The target is a WW domain-containing protein from Pseudomonadota.

Target sequence: MTTASSLPPAWNQAPTDFNWCAQDENGDWYWYSVPPEPSIGGGVWRSHSRHQQFACPGTPNPNWLYSLRTRP

Starting nanobody, the binder, numbered sequentially along its chain: DVQLVESGGGSVQAGGSLRLSCAASGKSIYGLLMGWFRQAPGKEREGVAAGASVLGLTYYADSVKGRFTVSLDNAENTVYLQMNSLKPEDTALYYCAAGQLPPEGHLEPEYYDYWGQGTQVTVSS

This is the structural model for those sequences.
Amino acid sequence: MTTASSLPPAWNQAPTDFNWCAQDENGDWYWYSVPPEPSIGGGVWRSHSRHQQFACPGTPNPNWLYSLRTRP
Amino acid sequence: DVQLVESGGGSVQAGGSLRLSCAASGKSIYGLLMGWFRQAPGKEREGVAAGASVLGLTYYADSVKGRFTVSLDNAENTVYLQMNSLKPEDTALYYCAAGQLPPEGHLEPEYYDYWGQGTQVTVSS
Repeated sequence: MTTASSLPPAWNQAPTDFNWCAQDENGDWYWYSVPPEPSIGGGVWRSHSRHQQFACPGTPNPNWLYSLRTRP
Repeated sequence: DVQLVESGGGSVQAGGSLRLSCAASGKSIYGLLMGWFRQAPGKEREGVAAGASVLGLTYYADSVKGRFTVSLDNAENTVYLQMNSLKPEDTALYYCAAGQLPPEGHLEPEYYDYWGQGTQVTVSS
């Protein structure tokens, strides 16, 4: 069973050249300009701050590891 | 929007080895579940091996475990299947597939949205 999570942010909201997004365990969505790496014990996707921008809040997601998306 | 092109199939005697390649385009394989499936004439398509490079995970069917190795090359956007100790029972059309990485069911074809045309592997006794 897939655990429910909030809807991902719309790609028309993503900054230019930010072609990745992912949700942290706490529910926050971020855009990334390079592929982020998961920090499994920390519940967050990691990148340098210049490659990461906050997108939107969401509901906490225990399946956050499966949330990584690329721009269609 | 993901295109997959398999190569490396051929004929080999039992006990031999082959390496299949699957070149992906359109999207990075880093964020995808990549799988290898096979179908012999008169049989159902079955999952063989799969990998998810973002989590460093691989999955294998029991029938190939220890003999086949899946690997993912993010820089070349290519997935490989190294097949060792081949048996006549491995004879099939082998497909590369891609989908969104799910929490489970990694060898189930329903989780894969994009499929290649297949490459034939024939193993003679």

All structures and changes in binding here are computed, not measured.

## Variant 1: G31W

The starting design is our first reference. Its G31, in CDR1, only grazes the target's W20 and L68. The prediction classes G31W as strongly affinity-reducing. No reliable binding pose emerges, probably because tryptophan needs far more room than glycine occupies.

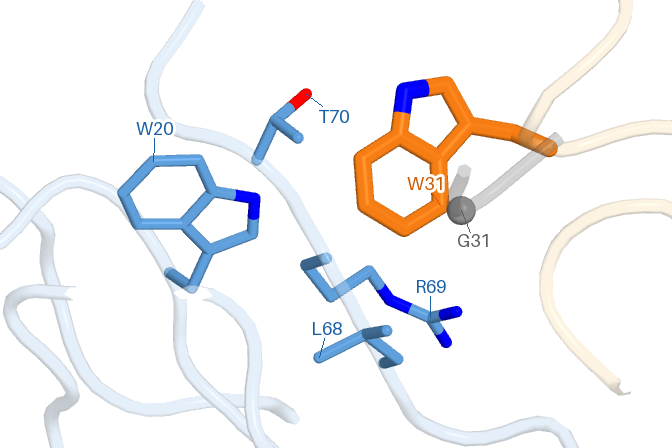
G31W near target W20, L68, R69 and T70, with the old residue gray, the new one orange and the target blue. These views use one predicted model apiece and draw its polar contacts as dashes; the discussion ignores those that don't recur across predictions.

## Variant 2: E104D

E104, in the binder's CDR3, has no lasting contact with the target. Under E104D, the interface is predicted to become neither stronger nor weaker. The shorter aspartate keeps the charge and likewise finds no steady partner.

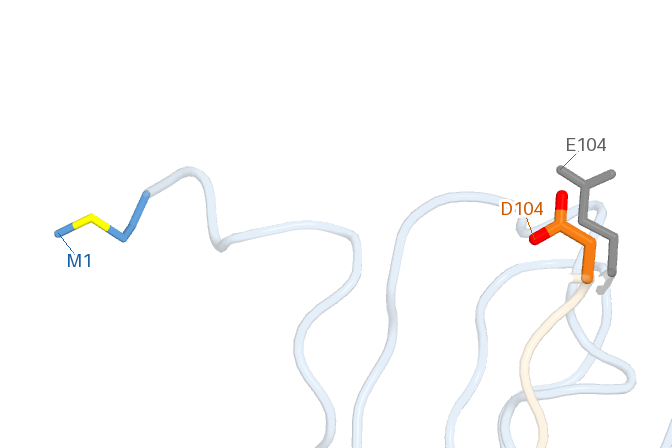
E104D with target M1.

## Variant 3: P102V

P102, also in CDR3, brushes the target's Y66. Predicted binding strength for P102V is higher than for the reference, so this variant takes over. Valine touches Y66 just as lightly, leaving the gain unexplained by contacts. Removing proline's ring may let the loop settle more comfortably.

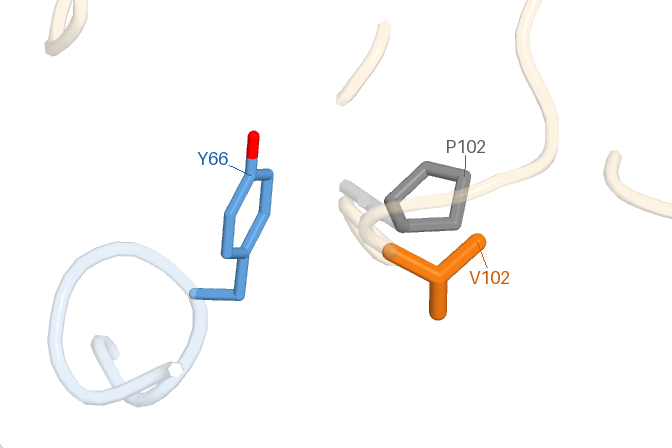
P102V beside target Y66.

## Variant 4: Y59F

Y59, in the binder's CDR2, makes no steady target contact, and Y59F removes its hydroxyl. The replacement is predicted to be affinity-neutral and is not kept. Phenylalanine also stays clear. Elsewhere, binder Q100 gains a hydrogen bond to target R69, without evident benefit.

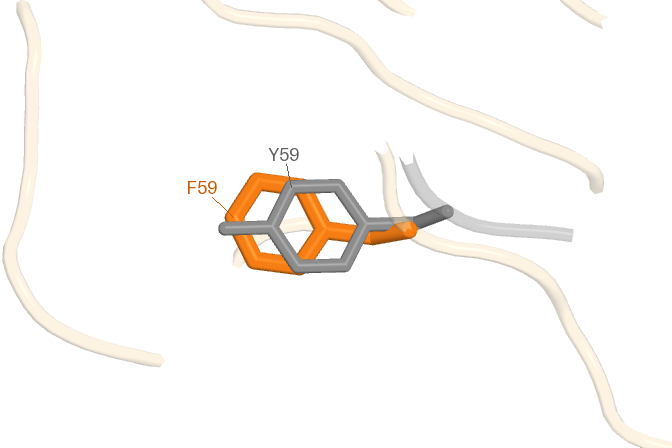
Y59F, with no target residue close enough to draw.

## Variant 5: L57R and E108K

Neither L57 in CDR2 nor E108 in CDR3 steadily touches the target. Under L57R and E108K, the modelled interface becomes stronger, and the pair enters the reference.

Binder R57 now hydrogen-bonds to target Y66, K108 has no steady partner, and the bond from binder Q100 to target R69 appears again. Arginine's long reach and polar tip offer a plausible explanation, but the replacements arrive together and both add positive charge, so neither earns sole credit.

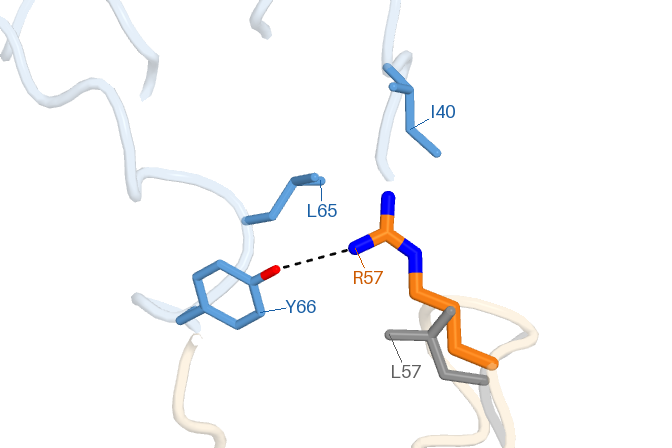
L57R near target I40, L65 and Y66.

## Variant 6: S28T

S28, in CDR1, rests against the target's W20. Computed binding strength for S28T is level with the reference, which stays unchanged. Threonine keeps the contact, and its extra methyl group apparently adds little.

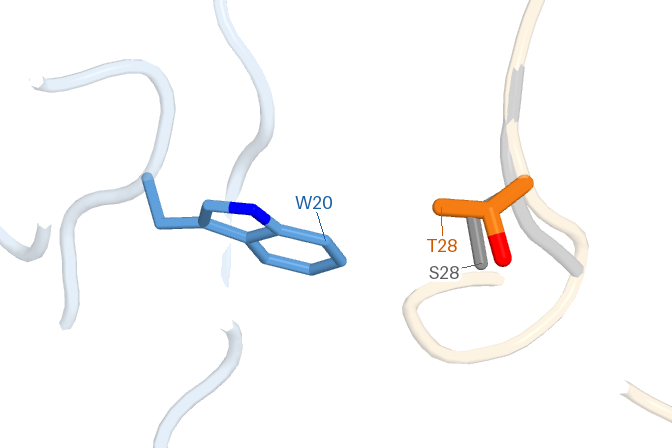
S28T beside target W20.

## Variant 7: S28T and Y59F

This variant combines replacements at binder S28, against target W20, and binder Y59, away from the interface. The pair is classed as affinity-neutral in the prediction and is set aside. T28 still meets W20 and F59 has no steady contact, just as when each appears alone.

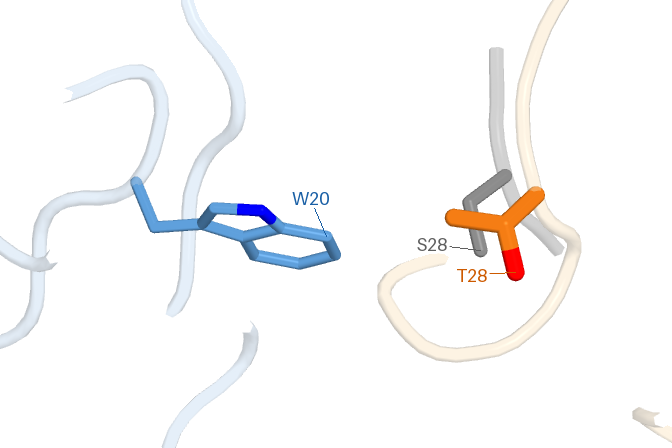
S28T with target W20.

## Variant 8: S28L and G31S

Both positions lie in CDR1, where S28 leans on target W20 and G31 skims W20 and L68. Under S28L and G31S, the interface is expected to weaken.

L28 keeps the W20 contact and S31 presses against L68, but the binder's Y30, between them, loses its contact with W20. Added bulk may shift the loop, which would fit the G31W result, though either replacement could be responsible.

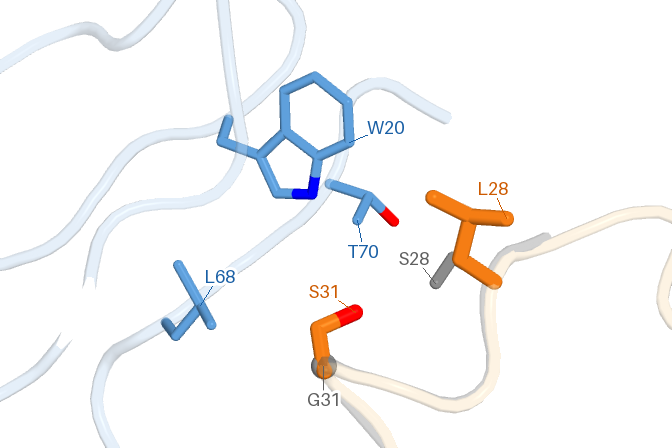
G31S and S28L near target W20, L68 and T70.

## Variant 9: Y30W and L55I

The binder's Y30 nestles against target W20, P35 and L68 and hydrogen-bonds to the backbone of P36. In CDR2, L55 lies against target L65 and Y66. Predicted binding strength with Y30W and L55I is far lower than for the reference.

I55 retains its partners, while W30 loses both L68 and the hydrogen bond. Binder V54 also slips off target P38. Tryptophan, larger and lacking a hydroxyl, looks the likelier culprit, but isoleucine's different branching could contribute.

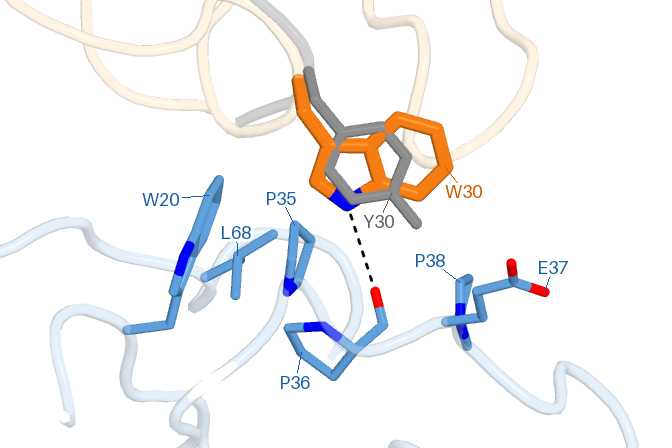
Y30W among target W20, P35, P36, P38 and L68.

## Variant 10: V54I and Q100E

V54, in CDR2, sits against target P38, W45 and L68. Q100, in CDR3, lies along target R69 and hydrogen-bonds to it. Together, V54I and Q100E are predicted to be strongly affinity-reducing.

The model finds no dependable pose. Glutamate might seem a natural partner for arginine, but partly burying a charge can be costly, and isoleucine may overfill valine's niche. Their effects cannot be separated.

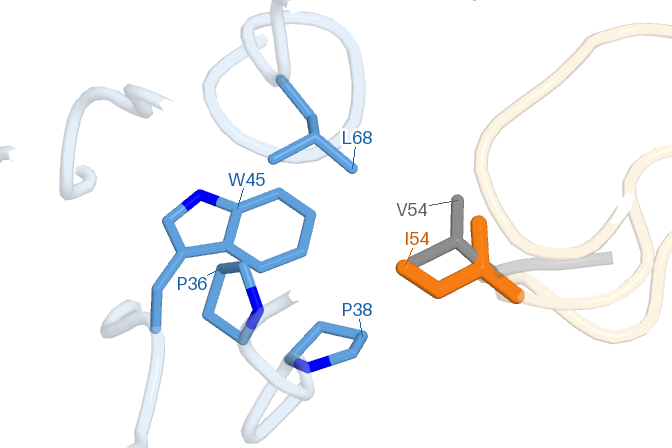
V54I near target P36, P38, W45 and L68.

## Variant 11: R57L and V102W

Binder R57 hydrogen-bonds to target Y66, which binder V102 lightly touches. Under R57L and V102W, the computed interface becomes much weaker.

Both new side chains merely graze Y66. Leucine cannot supply arginine's hydrogen bond, and tryptophan adds bulk without improving contact, so both may share the blame.

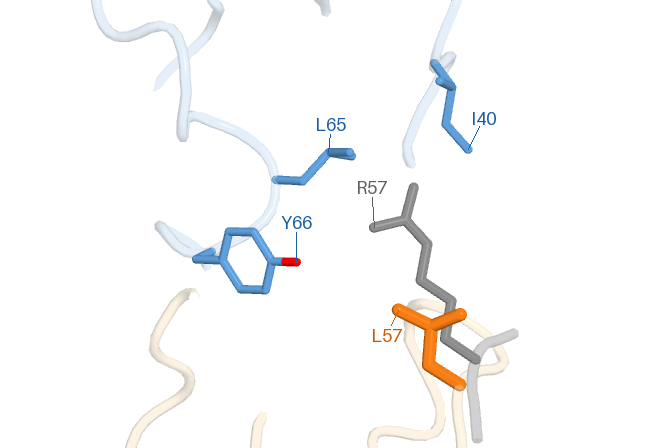
R57L near target I40, L65 and Y66.

## Variant 12: Y59F

Y59F returns alone, now on the reference carrying R57 and K108, where Y59 still has no steady target contact. Its predicted binding strength is lower than for the reference. F59 makes no steady contact either, so the interface does not explain why this differs from the earlier neutral results.

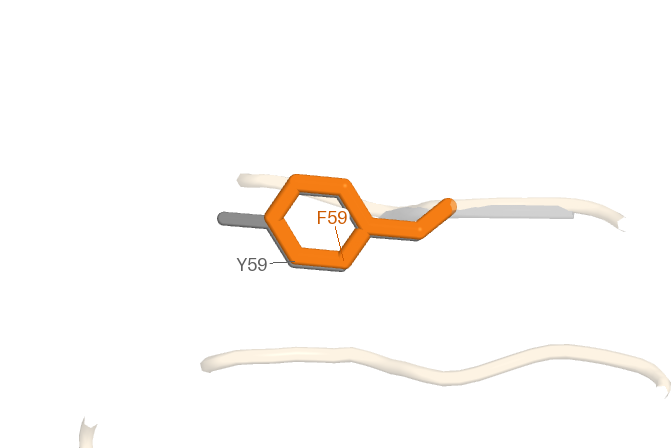
Y59F, with no target residue within drawing range.

## Variant 13: S28E and V54S

Binder S28 meets target W20, while binder V54 fits against target P38, W45 and L68. The prediction for S28E with V54S is affinity-reducing.

E28 holds on to W20, but S54 loses W45 and scarcely reaches P38 and L68. A small polar side chain probably serves this hydrophobic patch poorly, although an effect of S28E cannot be excluded.

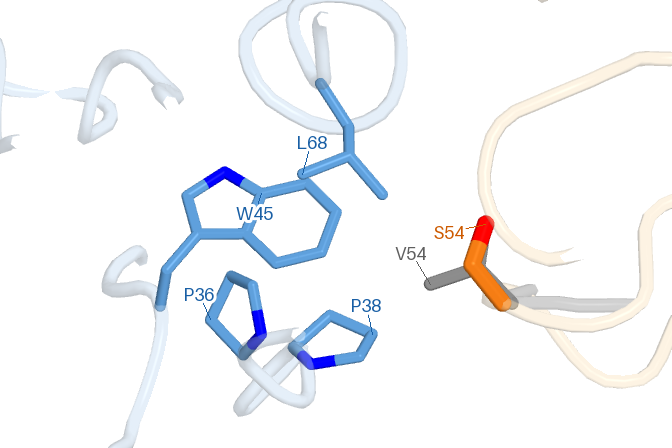
V54S near target P36, P38, W45 and L68.

## Variant 14: S28D and A52I

Binder S28 touches target W20, and A52, in CDR2, has no stable target contact. Under S28D and A52I, the interface is predicted to strengthen, making this the new reference.

D28 stays against W20, and I52 now reaches target Y66. Extra hydrophobic surface against that ring is an appealing explanation, though A52I is not tested alone.

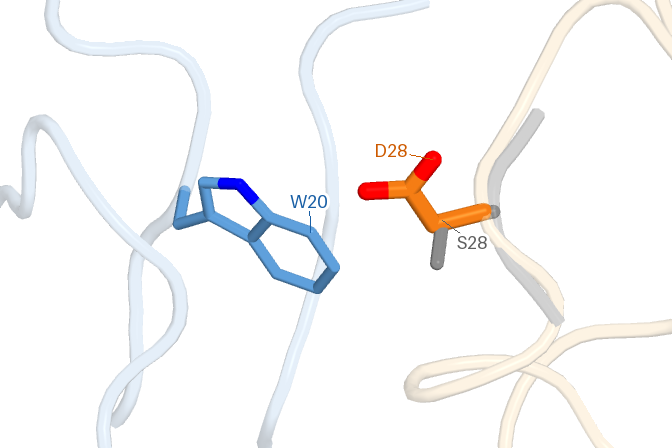
S28D beside target W20.

## Variant 15: Y30N and L101P

Binder Y30 contacts target W20, P35 and L68 and bonds to the P36 backbone, while L101 in CDR3 rests on target Y66. Expected binding strength with Y30N and L101P falls far below the reference.

No convincing pose remains. Asparagine gives up the aromatic ring, and proline shortens the side chain while constraining the backbone. Either could undermine the fit.

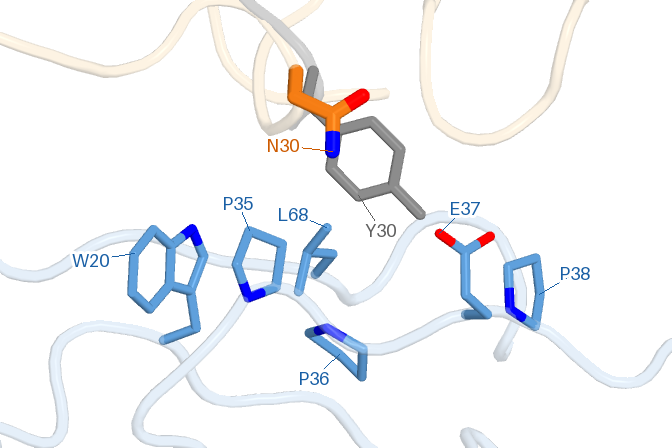
Y30N among target W20, P35, P36, P38 and L68.

## Variant 16: Y30F

Y30F removes just the hydroxyl from the binder tyrosine that meets target W20, P35, P36 and L68. It is predicted to be affinity-reducing.

F30 keeps W20 and P35 but loses L68 and the hydrogen bond to the P36 backbone. This single replacement suggests that the hydroxyl both supplies a bond and helps seat the ring, consistent with the tryptophan and asparagine variants.

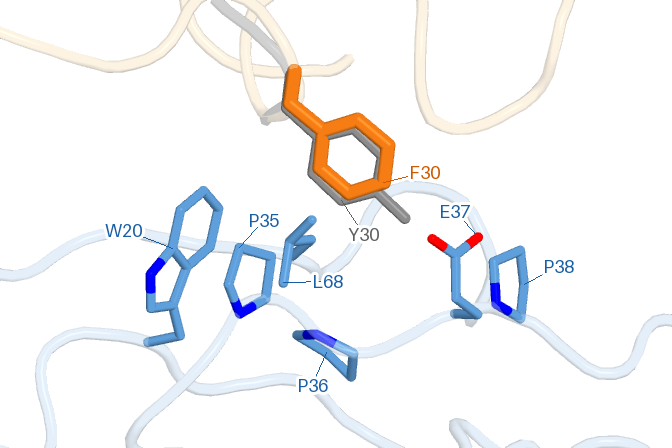
Y30F among target W20, P35, P36, P38 and L68.

## Variant 17: Y30F and V102Y

The same replacement at binder Y30 is paired with one at V102, on the fringe of target Y66. Under Y30F and V102Y, the modelled interface becomes much weaker.

F30 again loses P36 and L68, and Y102 only brushes Y66. New hydrogen bonds, from binder K27 to the target's R71 backbone and from the binder's L101 backbone to target R69, do not compensate. The drop exceeds that for Y30F alone, suggesting that a large aromatic suits position 102 poorly, as V102W also hints.

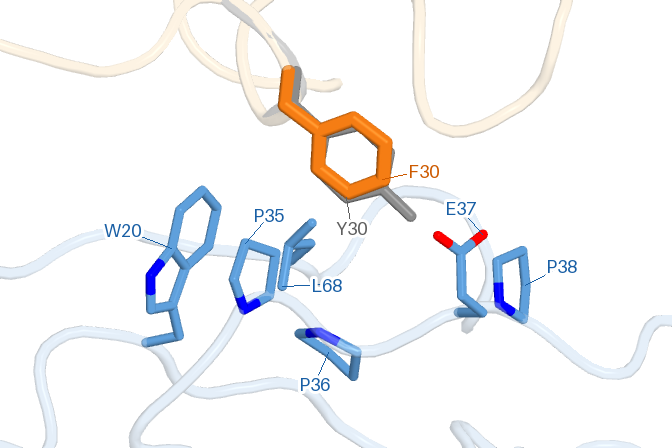
Y30F with target W20, P35, P36, P38 and L68.

## Variant 18: D28L

Binder D28 lies against target W20. Predicted binding strength for D28L is level with the reference, so aspartate stays. Leucine makes the same contact despite very different chemistry. That tolerance points indirectly to G31S and A52I as the more influential replacements in variants 8 and 14.

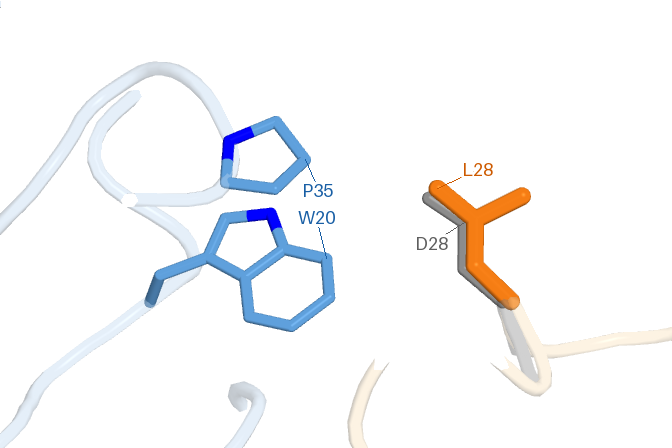
D28L near target W20 and P35.

## Variant 19: Y111E

Y111, in the binder's CDR3, has no persistent target contact. Y111E is computed to be affinity-neutral and is not carried forward. Glutamate also finds no steady partner, which probably explains why so large a chemical change matters so little.

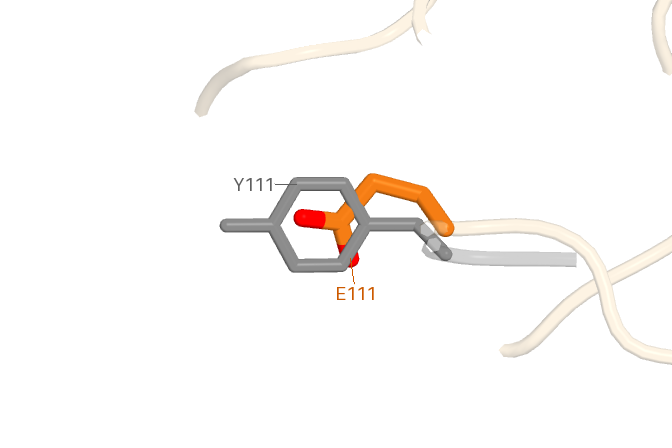
Y111E, with no target residue near enough to show.

## What the target wants

The best design is variant 14, carrying S28D, A52I, L57R, P102V and E108K. It has a confidently modelled interface and is predicted to bind far better than the starting nanobody.

Final sequence: DVQLVESGGGSVQAGGSLRLSCAASGKDIYGLLMGWFRQAPGKEREGVAAGISVLGRTYYADSVKGRFTVSLDNAENTVYLQMNSLKPEDTALYYCAAGQLVPEGHLKPEYYDYWGQGTQVTVSS

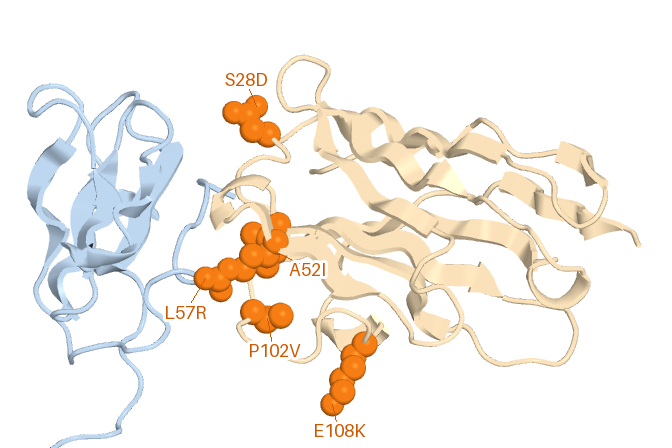
The final complex, with the target pale blue, the binder pale orange and side chains that differ from the start as orange spheres.

The predictions favor tyrosine at binder position 30, with its ring against target W20, P35 and L68 and a hydrogen bond to the P36 backbone. They also favor glycine at 31 and a compact hydrophobic valine at 54, facing target P38, W45 and L68.

Target Y66 is the other hub. The favored binder surrounds it with nonpolar I52, L55, L101 and P103, adds a hydrogen bond from R57, and has valine at 102 nearby. Binder Q100 and K27 provide polar links to target R69 and T70, respectively. Many of these residues change only in pairs, or never, so their individual preferences are less certain.

Binder position 28 accepts varied side chains, and the replacements at 104 and 111 make little difference. The predictions argue against replacing Y30, crowding position 31, making 54 small and polar, or putting large aromatics at 102.